A phenylalanine on a helix, accompanied by two loop prolines, marks the binding site on YecD, an isochorismatase family protein from Pseudomonadota. The binder is an 80-residue helical minibinder. All structures and outcomes here are computed, not measured.

Target sequence: MSSALLIIDMQVGLFNGPDQPHDGERILANIQQLIRRAREREIPIFAVRHTGPQGSPIEVGSAFWQLLPALELNPGTDILFDKRKPNAFHGTALAEQLRAGGIDELHIVGMKTQYCIDSTCRAAADLGFKPVLVADAHTCMDTPALPARAIIEHHNATLNGAFAKVSNAADVIF

Starting binder: SNESPDEARERFEKLDKENRKLFKETLEKNRRQVEKLIKEEGSEELEEQLANVEEALKYVNATPKEFAKAFRKYMESFGL

Modelled complex:
Amino acid sequence: MSSALLIIDMQVGLFNGPDQPHDGERILANIQQLIRRAREREIPIFAVRHTGPQGSPIEVGSAFWQLLPALELNPGTDILFDKRKPNAFHGTALAEQLRAGGIDELHIVGMKTQYCIDSTCRAAADLGFKPVLVADAHTCMDTPALPARAIIEHHNATLNGAFAKVSNAADVIF
Amino acid sequence: SNESPDEARERFEKLDKENRKLFKETLEKNRRQVEKLIKEEGSEELEEQLANVEEALKYVNATPKEFAKAFRKYMESFGL
């Protein structure tokens, strides 16, 4: 076994919030398709939730913190975990679990492009893993400085080669 | 299941309305919980958390665009 799928922060409060992610329906559909393909090939699926402190909208167990039901993720078959920093490896068991499973190739999807996606791709490379950023399976919101489309395109270009292999969902092979 | 375009629009509008109500209720609950934690043992982090949720609450009845901006800033305070 050499590959895994990592789904980052596809949570109710982020995806269905008042600040809508760019191209959200298409991005979600691509992630759903990758999940189906991963299950067909018995590829491990990891899903992380960004977790805030007690009293925050994304504290453990809150409605906003929950993973999107549409992903149909299951703690009995999938590896679900929490993080408190953008980097999904920071303070988590992710690296240990990937190594224990003999996993060196990590397909990264989810949100937000310039935060948790960016940070996790770079960290995976630094830790010796082979991150694959799925170009059309991550998203973010418009910011005052840049529209989301520009942020997404910039990150796909910047991360490709030096940190990750960037591939479209249709070209992913598990 | 396949739903018609009108059914999809209606479902989406209902979900957005329900989410908006949930966001308002959650912000109010967050403020009360942070205030309680401060009374038990305050900290600089908790005072900042309180200030952040109070700022977001100023916009709970604002336009959707203004609320979205305020909510984004609030979530950014948690590293998102």
């Amino acid at each position: 076994m050499s590959s895994a799928l990592l789904i980052i922060d596809m949570q109710v409060g982020l995806f269905n919030g008042p600040d809508q992610p760019h191209d959200g329906e298409r991005i979600l559909a691509n992630i759903q398709q990758l999940i189906r393909r991963a299950r067909e090939r018995e590829i491990p699926i990891f899903a992380v939730r960004h977790t805030g402190p007690q009293g925050s909208p994304i504290e453990v167990g809150s409605a906003f913190w929950q993973l999107l039901p549409a992903l149909e993720l299951n703690p009995g078959t999938d590896i679900l975990f929490d993080k408190r920093k953008p980097n999904a490896f920071h303070g988590t068991a992710l690296a240990e679990q990937l190594r224990a499973g003999g996993i060196d190739e990590l397909h990264i999807v989810g949100m937000k492009t310039q935060y948790c996606i960016d940070s996790t791709c770079r960290a995976a490379a630094d830790l010796g893993f082979k991150p694959v950023l799925v170009a059309d399976a991550h998203t973010c919101m418009d910011t005052p400085a840049l529209p989301a489309r520009a942020i997404i395109e910039h990150h796909n270009a910047t991360l490709n080669g030096a940190f990750a292999k960037v591939s479209n969902a249709a070209d992913v092979i598990f | 299941s396949n739903e018609s375009p009108d059914e999809a629009r209606e479902r989406f509008e209902k979900l957005d309305k329900e989410n908006r109500k949930l966001f308002k209720e959650t912000l109010e609950k967050n403020r009360r919980q942070v205030e309680k934690l401060i009374k038990e043992e305050g900290s600089e982090e908790l005072e900042e958390q309180l200030a952040n949720v109070e700022e977001a609450l100023k916009y709970v009845n604002a336009t959707p665009k203004e609320f979205a901006k305020a909510f984004r800033k609030y979530m950014e305070s948690f590293g998102l």

In the starting model, binder helices 1 and 3 cover those three target residues, Phe64, Pro18 and Pro57, while helix 2 reaches the target loop at Gln54 and Gly55. Each step mutates the incumbent, the best design so far. Residues belong to the binder unless marked as the target's.

## Step 1: Q33M+Q49A+E76K

Here Q33M+Q49A+E76K is examined, and predicted binding is greatly diminished. Gln49 on helix 2 hydrogen-bonds to the backbone of target Gln54 and Gly55, which an alanine side chain cannot do. On helix 1, Met33 trades target Gly55 for Gln54, while position 76 only grazes target Tyr115 with either charge. The lost hydrogen bonds are a plausible cause, though no mutation is isolated.

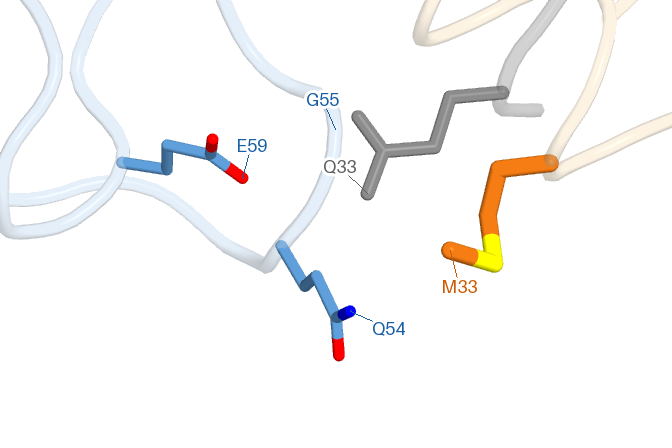
Q33M near target Gln54, Gly55 and Glu59, with the old side chain gray, the new one orange and target residues blue. Throughout, dashed lines are the polar contacts of just the one model drawn; the text goes by what most predictions agree on, which may be fewer bonds.

## Step 2: F23V+F71H

The F23V+F71H change badly hurts predicted binding. Phe23 on helix 1 and Phe71 on helix 3 both rest against target Pro18 and Phe64. The variant cannot be placed reliably, so its contacts are unknown. Shrinking one side chain while making the other polar may suit this nonpolar patch poorly.

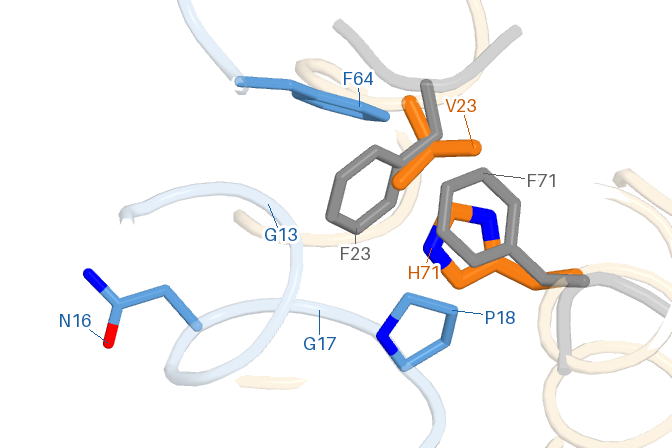
F23V+F71H among target residues including Gly17, Pro18 and Phe64.

## Step 3: Q33M+A68L+F78M

With the incumbent as the baseline, Q33M+A68L+F78M lowers predicted affinity. Phe78, at the end of helix 3, lies against target Pro53, Ser56 and Pro57, and its backbone hydrogen-bonds to target His50. Met78 keeps only target Ser56 and Pro57. Leu68 retains its predecessor's partners and Met33 adds target Gln54, so suspicion falls on losing the flat ring along the loop.

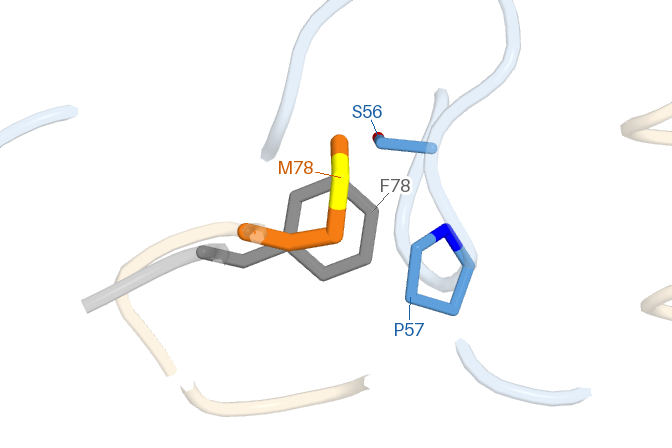
F78M beside target Ser56 and Pro57, with the old binder laid onto the new pose.

## Step 4: F12L+A68V+F71G

Were the binder to take on F12L+A68V+F71G, the expected result would be better binding, so this becomes the incumbent. Gly71 gives up the ring's packing on target Pro18 and Phe64, Val68 touches only target Asp19, and Leu12 on helix 1 brushes target Glu25. These local changes hardly explain a gain. It may arise elsewhere: Arg11 now forms a salt bridge with target Glu25, Asn19 meets target Asn16, and Met75 reaches target Pro18.

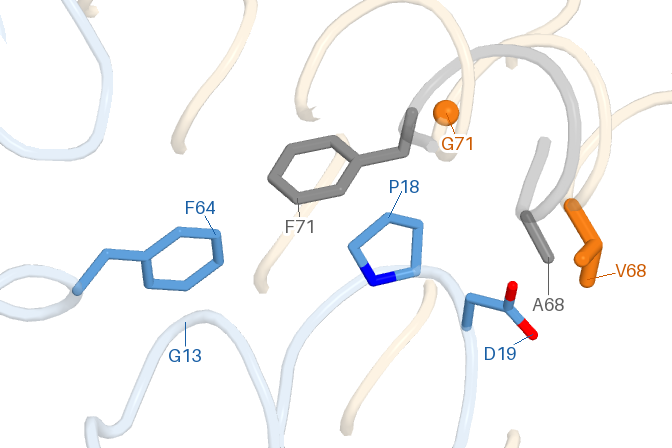
A68V+F71G near target Gly13, Pro18, Asp19 and Phe64.

## Step 5: L22F+F67S

With L22F+F67S, the binder is predicted to hold the target far less firmly. In the incumbent, Leu22 on helix 1 meets target Phe64, and Phe67 on helix 3 covers target Pro18. No dependable pose emerges for the variant. A ring at 22 may crowd the target helix, while serine offers the proline little nonpolar surface.

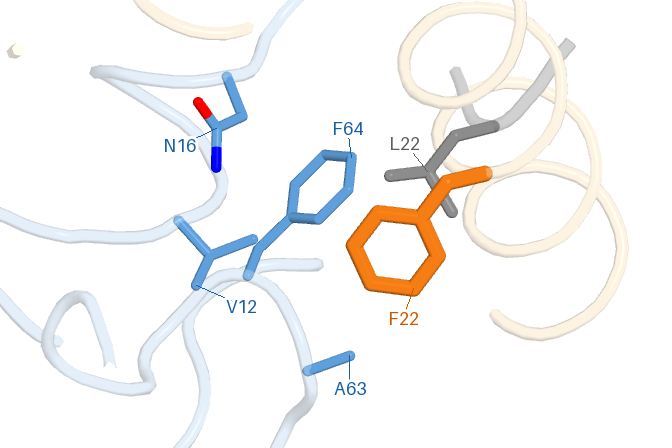
L22F near target Val12, Asn16, Ala63 and Phe64.

## Step 6: N30E+R72I+L80A

After N30E+R72I+L80A, computed affinity is much lower, and the binder's placement is uncertain. Three different interactions are at stake. Asn30 hydrogen-bonds to the backbone of target Gly55, Arg72 pairs with target Asp19, and the terminal Leu80 nestles against target Leu14, His50 and Ile58. Glutamate lacks the amide donor, isoleucine the charge and alanine the reach, so any could contribute.

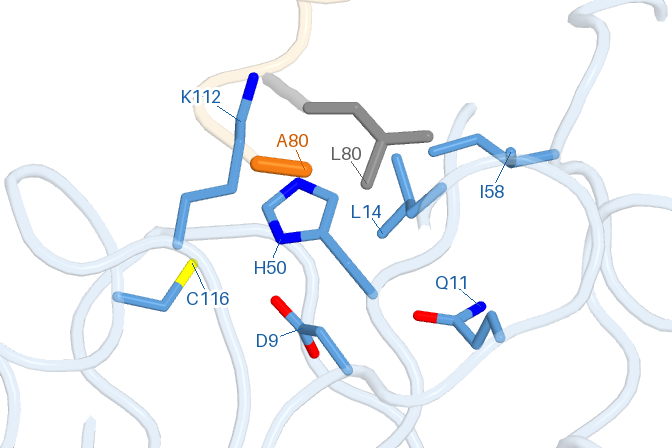
L80A among target residues including Leu14, His50, Ile58 and Lys112.

## Step 7: Q33M+R72K

Here Q33M+R72K is examined. Predicted binding is enhanced, and both mutations are carried forward. Lys72 preserves arginine's salt bridge to target Asp19 and its hydrogen bond to the backbone of target Asp142, and also packs against the former. Met33 spans target Gln54 and Gly55, where glutamine reaches only the glycine. The added packing may outweigh the hydrogen bonds that Asn30 and Gln49 lose to that loop.

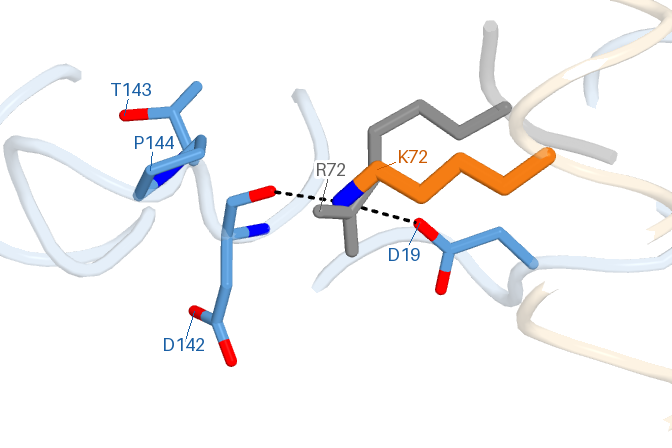
R72K near target Asp19, Asp142, Thr143 and Pro144.

## Step 8: L22N+N30R+G71F

The L22N+N30R+G71F change helps predicted binding and gives a new incumbent with a shifted pose. The restored Phe71 touches target Pro18, Pro57 and Phe64, linking all three rings. Arg30 stays on target Gly55 and adds a hydrogen bond to the backbone of target Gln54. Asn22 keeps leucine's partners, target Ala63 and Phe64, while Leu15 and Asn19 make new contacts with target Asn16. The credit belongs to the combination.

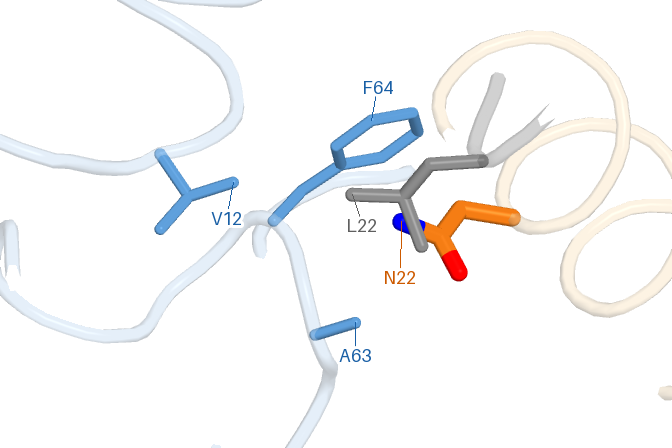
L22N beside target Val12, Ala63 and Phe64.

## Step 9: R11Q+M75K+F78V

Against the incumbent, R11Q+M75K+F78V sharply lowers predicted affinity and leaves no trustworthy pose. Glutamine removes the charge that Arg11 pairs with target Glu25. Lysine puts a charge where Met75 meets nonpolar target Pro57 and Ile58, and valine is probably too short to follow Phe78 along target Pro53, Gly55 and Ser56.

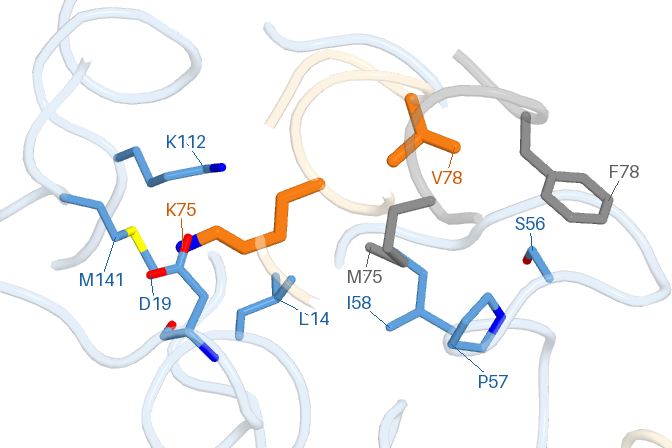
M75K+F78V near target Ser56, Pro57 and Ile58, with the variant laid onto the earlier pose.

## Step 10: T26A+K72R+S77I

Adopting T26A+K72R+S77I would bring a large predicted loss of binding. Thr26 on helix 1 skims several target residues, whereas Ala26 settles on target Pro57. Arg72 keeps the salt bridge to target Asp19 without lysine's packing, and position 77 makes no steady contact either way. The damage may be indirect, since Phe71 leaves target Pro57 and Tyr74 loses its hydrogen bond to target Gly55.

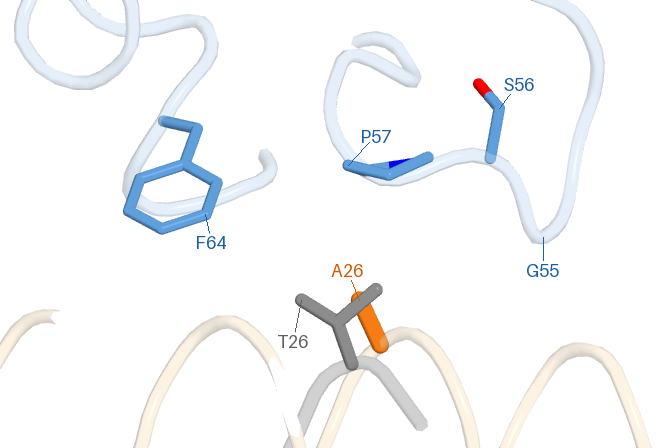
T26A near target Gly55, Ser56, Pro57 and Phe64.

## Step 11: V68R+M75I

With V68R+M75I, the modelled hold on the target is far weaker. Arg68 touches target Pro18 and Asp19 as valine does, without gaining a salt bridge. Ile75 keeps target Pro57 but loses target Ile58, suggesting that a branched side chain lacks methionine's flexible reach.

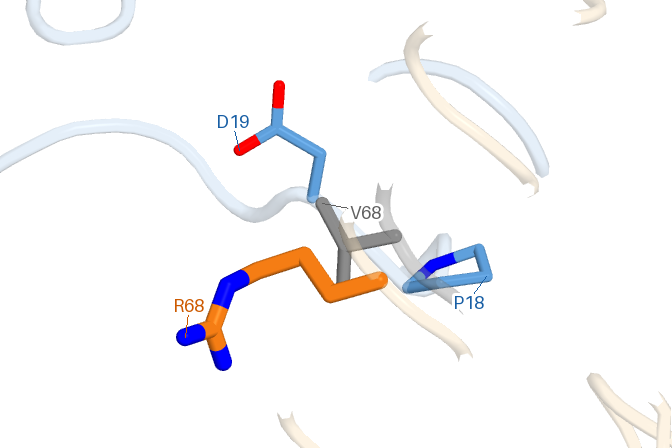
V68R beside target Pro18 and Asp19.

## Step 12: T26I+V68R+K72R

After T26I+V68R+K72R, predicted affinity is about the same, and the incumbent stays. Ile26 turns threonine's glancing contacts into packing on target Pro57 and Phe64. Arg68 keeps valine's partners, and Arg72 retains only the salt bridge. Both arginines are tolerable here, which points toward the other mutations in steps 10 and 11, unless Ile26 masks a cost.

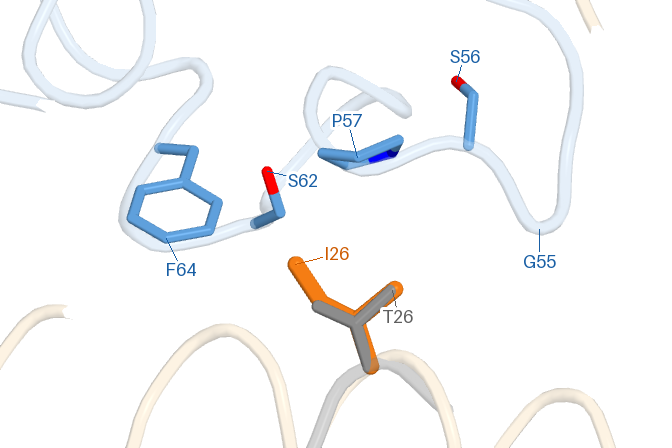
T26I among target residues including Ser56, Pro57 and Phe64.

## Step 13: N22L+V68A

Here N22L+V68A, a return to two starting residues, is examined. Computed binding is greatly diminished. Leu22 touches the same target residues as asparagine, but the smaller Ala68 loses target Asp19, and Asn19 loses its hydrogen bond to target Gly17 and its packing on target Pro18. Residues that fit the original pose may suit the shifted one less well.

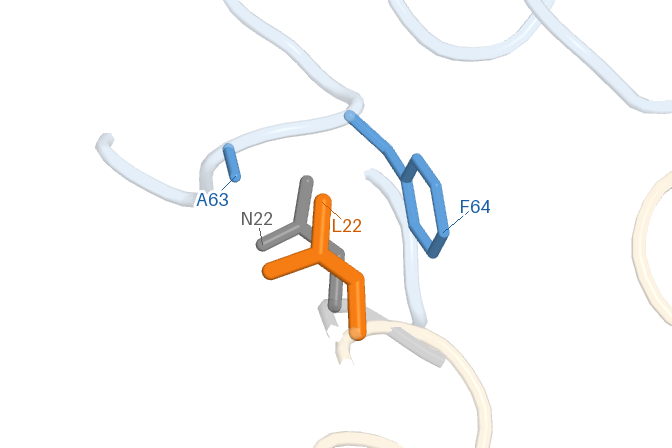
N22L beside target Ala63 and Phe64.

## Step 14: L15E+N19L+K72R

The L15E+N19L+K72R change severely hurts predicted binding. On helix 1, Asn19 hydrogen-bonds to the backbone of target Asn16 and Gly17. Leucine cannot, and instead lies against target Pro18 and Phe64. Glu15 abandons target Asn16, while Arg72 keeps its salt bridge and reaches target Asp142. The pose shifts, plausibly because helix 1 has lost its anchorage on this loop.

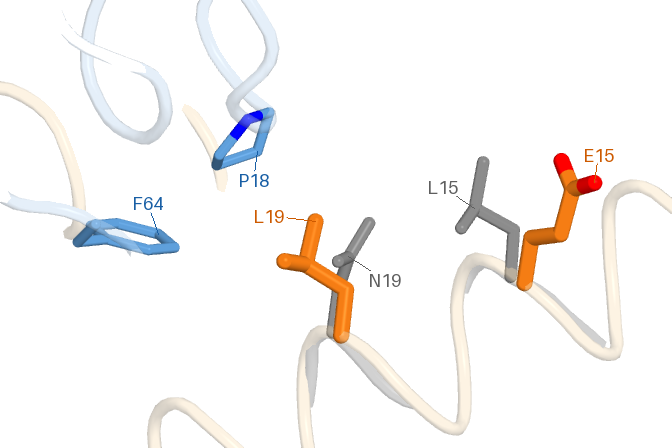
L15E+N19L near target Pro18 and Phe64, with the old binder laid onto the new pose.

## Step 15: R11E+F67Y+F78M

Relative to the incumbent, R11E+F67Y+F78M greatly lowers modelled affinity. Glu11 loses the salt bridge to target Glu25 and may be repelled by it. Tyr67 and Met78 keep the phenylalanines' partners, so the contacts reveal little about their cost. Elsewhere, Asn19 loses its bond to target Gly17 and Asn22 leaves target Ala63.

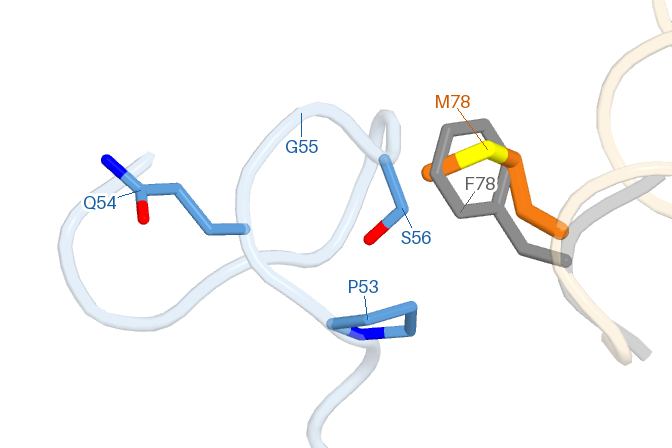
F78M along target Pro53, Gln54, Gly55 and Ser56.

## Step 16: E3K+R11S

Were the binder to take on E3K+R11S, predicted binding would hardly change, so the incumbent remains. Neither new residue contacts the target steadily. Target Glu25 loses both its partner Arg11 and the nearby like charge of Glu3. Either the effects cancel or this salt bridge matters little.

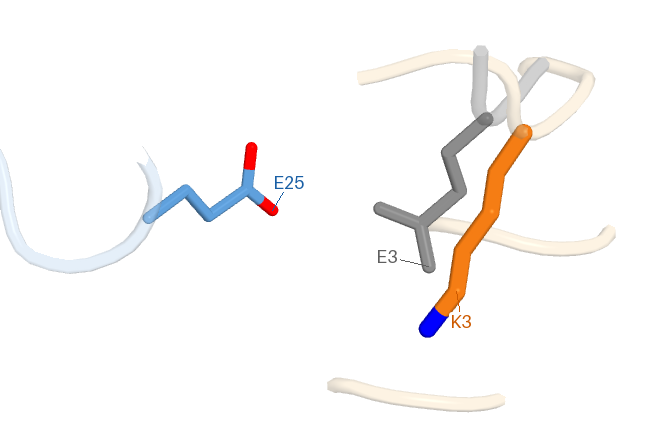
E3K near target Glu25.

## Step 17: L15A+N22K+V68P

With L15A+N22K+V68P, the binder is expected to hold far less firmly, and its pose is unresolved. Alanine shortens the side chain that meets target Asn16, and lysine brings a charge toward target Ala63 and Phe64. Proline, lacking a backbone amide hydrogen, may distort helix 3 where Val68 faces target Pro18 and Asp19.

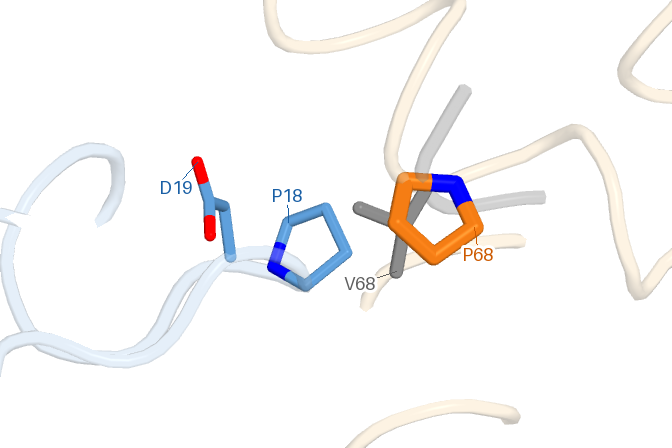
V68P beside target Pro18 and Asp19.

## Step 18: R30H+F78S

After R30H+F78S, predicted affinity is much lower. His30 still touches target Gly55 but lacks arginine's hydrogen bond to target Gln54. Ser78 retains target Ser56 while losing target Pro53 and Gly55. Both shorter side chains probably loosen the grip on the same loop.

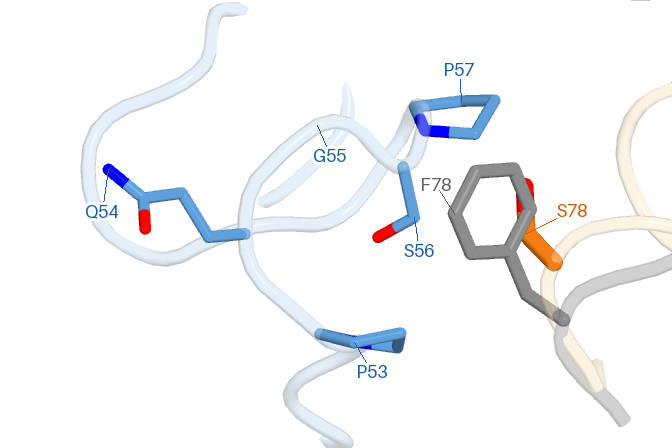
F78S beside the target loop from Pro53 to Pro57.

## What this target wants

The best design is the incumbent from step 8: SNESPDEARERLEKLDKENRKNFKETLEKRRRMVEKLIKEEGSEELEEQLANVEEALKYVNATPKEFVKAFKKYMESFGL

It carries F12L+L22N+N30R+Q33M+A68V+R72K, has a confidently modelled interface, and is predicted to bind far better than the start.

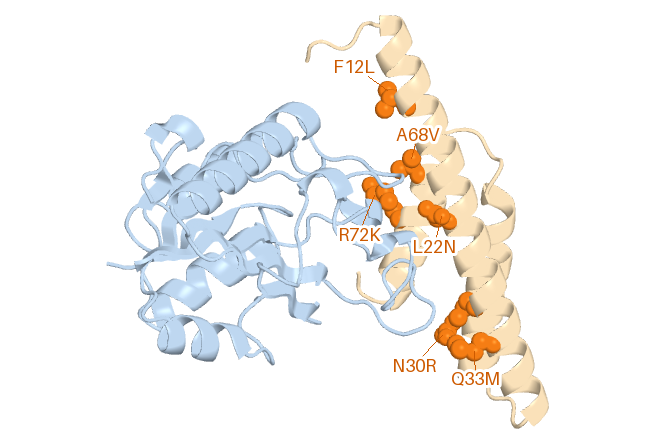
The final complex, target pale blue and binder pale orange, with side chains that differ from the start as orange spheres.

The predictions favor nonpolar cover for target Pro18, Pro57 and Phe64, supplied by Phe23, Phe67, Val68 and Phe71, although glycine at 71 works in one context. They also favor flexible Met75 against target Ile58 and an aromatic ring at 78 along target Pro53. Around this core, they favor side chains that hydrogen-bond to exposed target backbone, as Asn19, Arg30 and Tyr74 do, and a positive charge at 72 for target Asp19.

Because the mutations come in groups, these preferences are inferences. The designs that fare poorly suggest avoiding smaller or nonaromatic residues at 78, charge or branching at 75, loss of the amide at 19, an acid at 11 and proline within helix 3.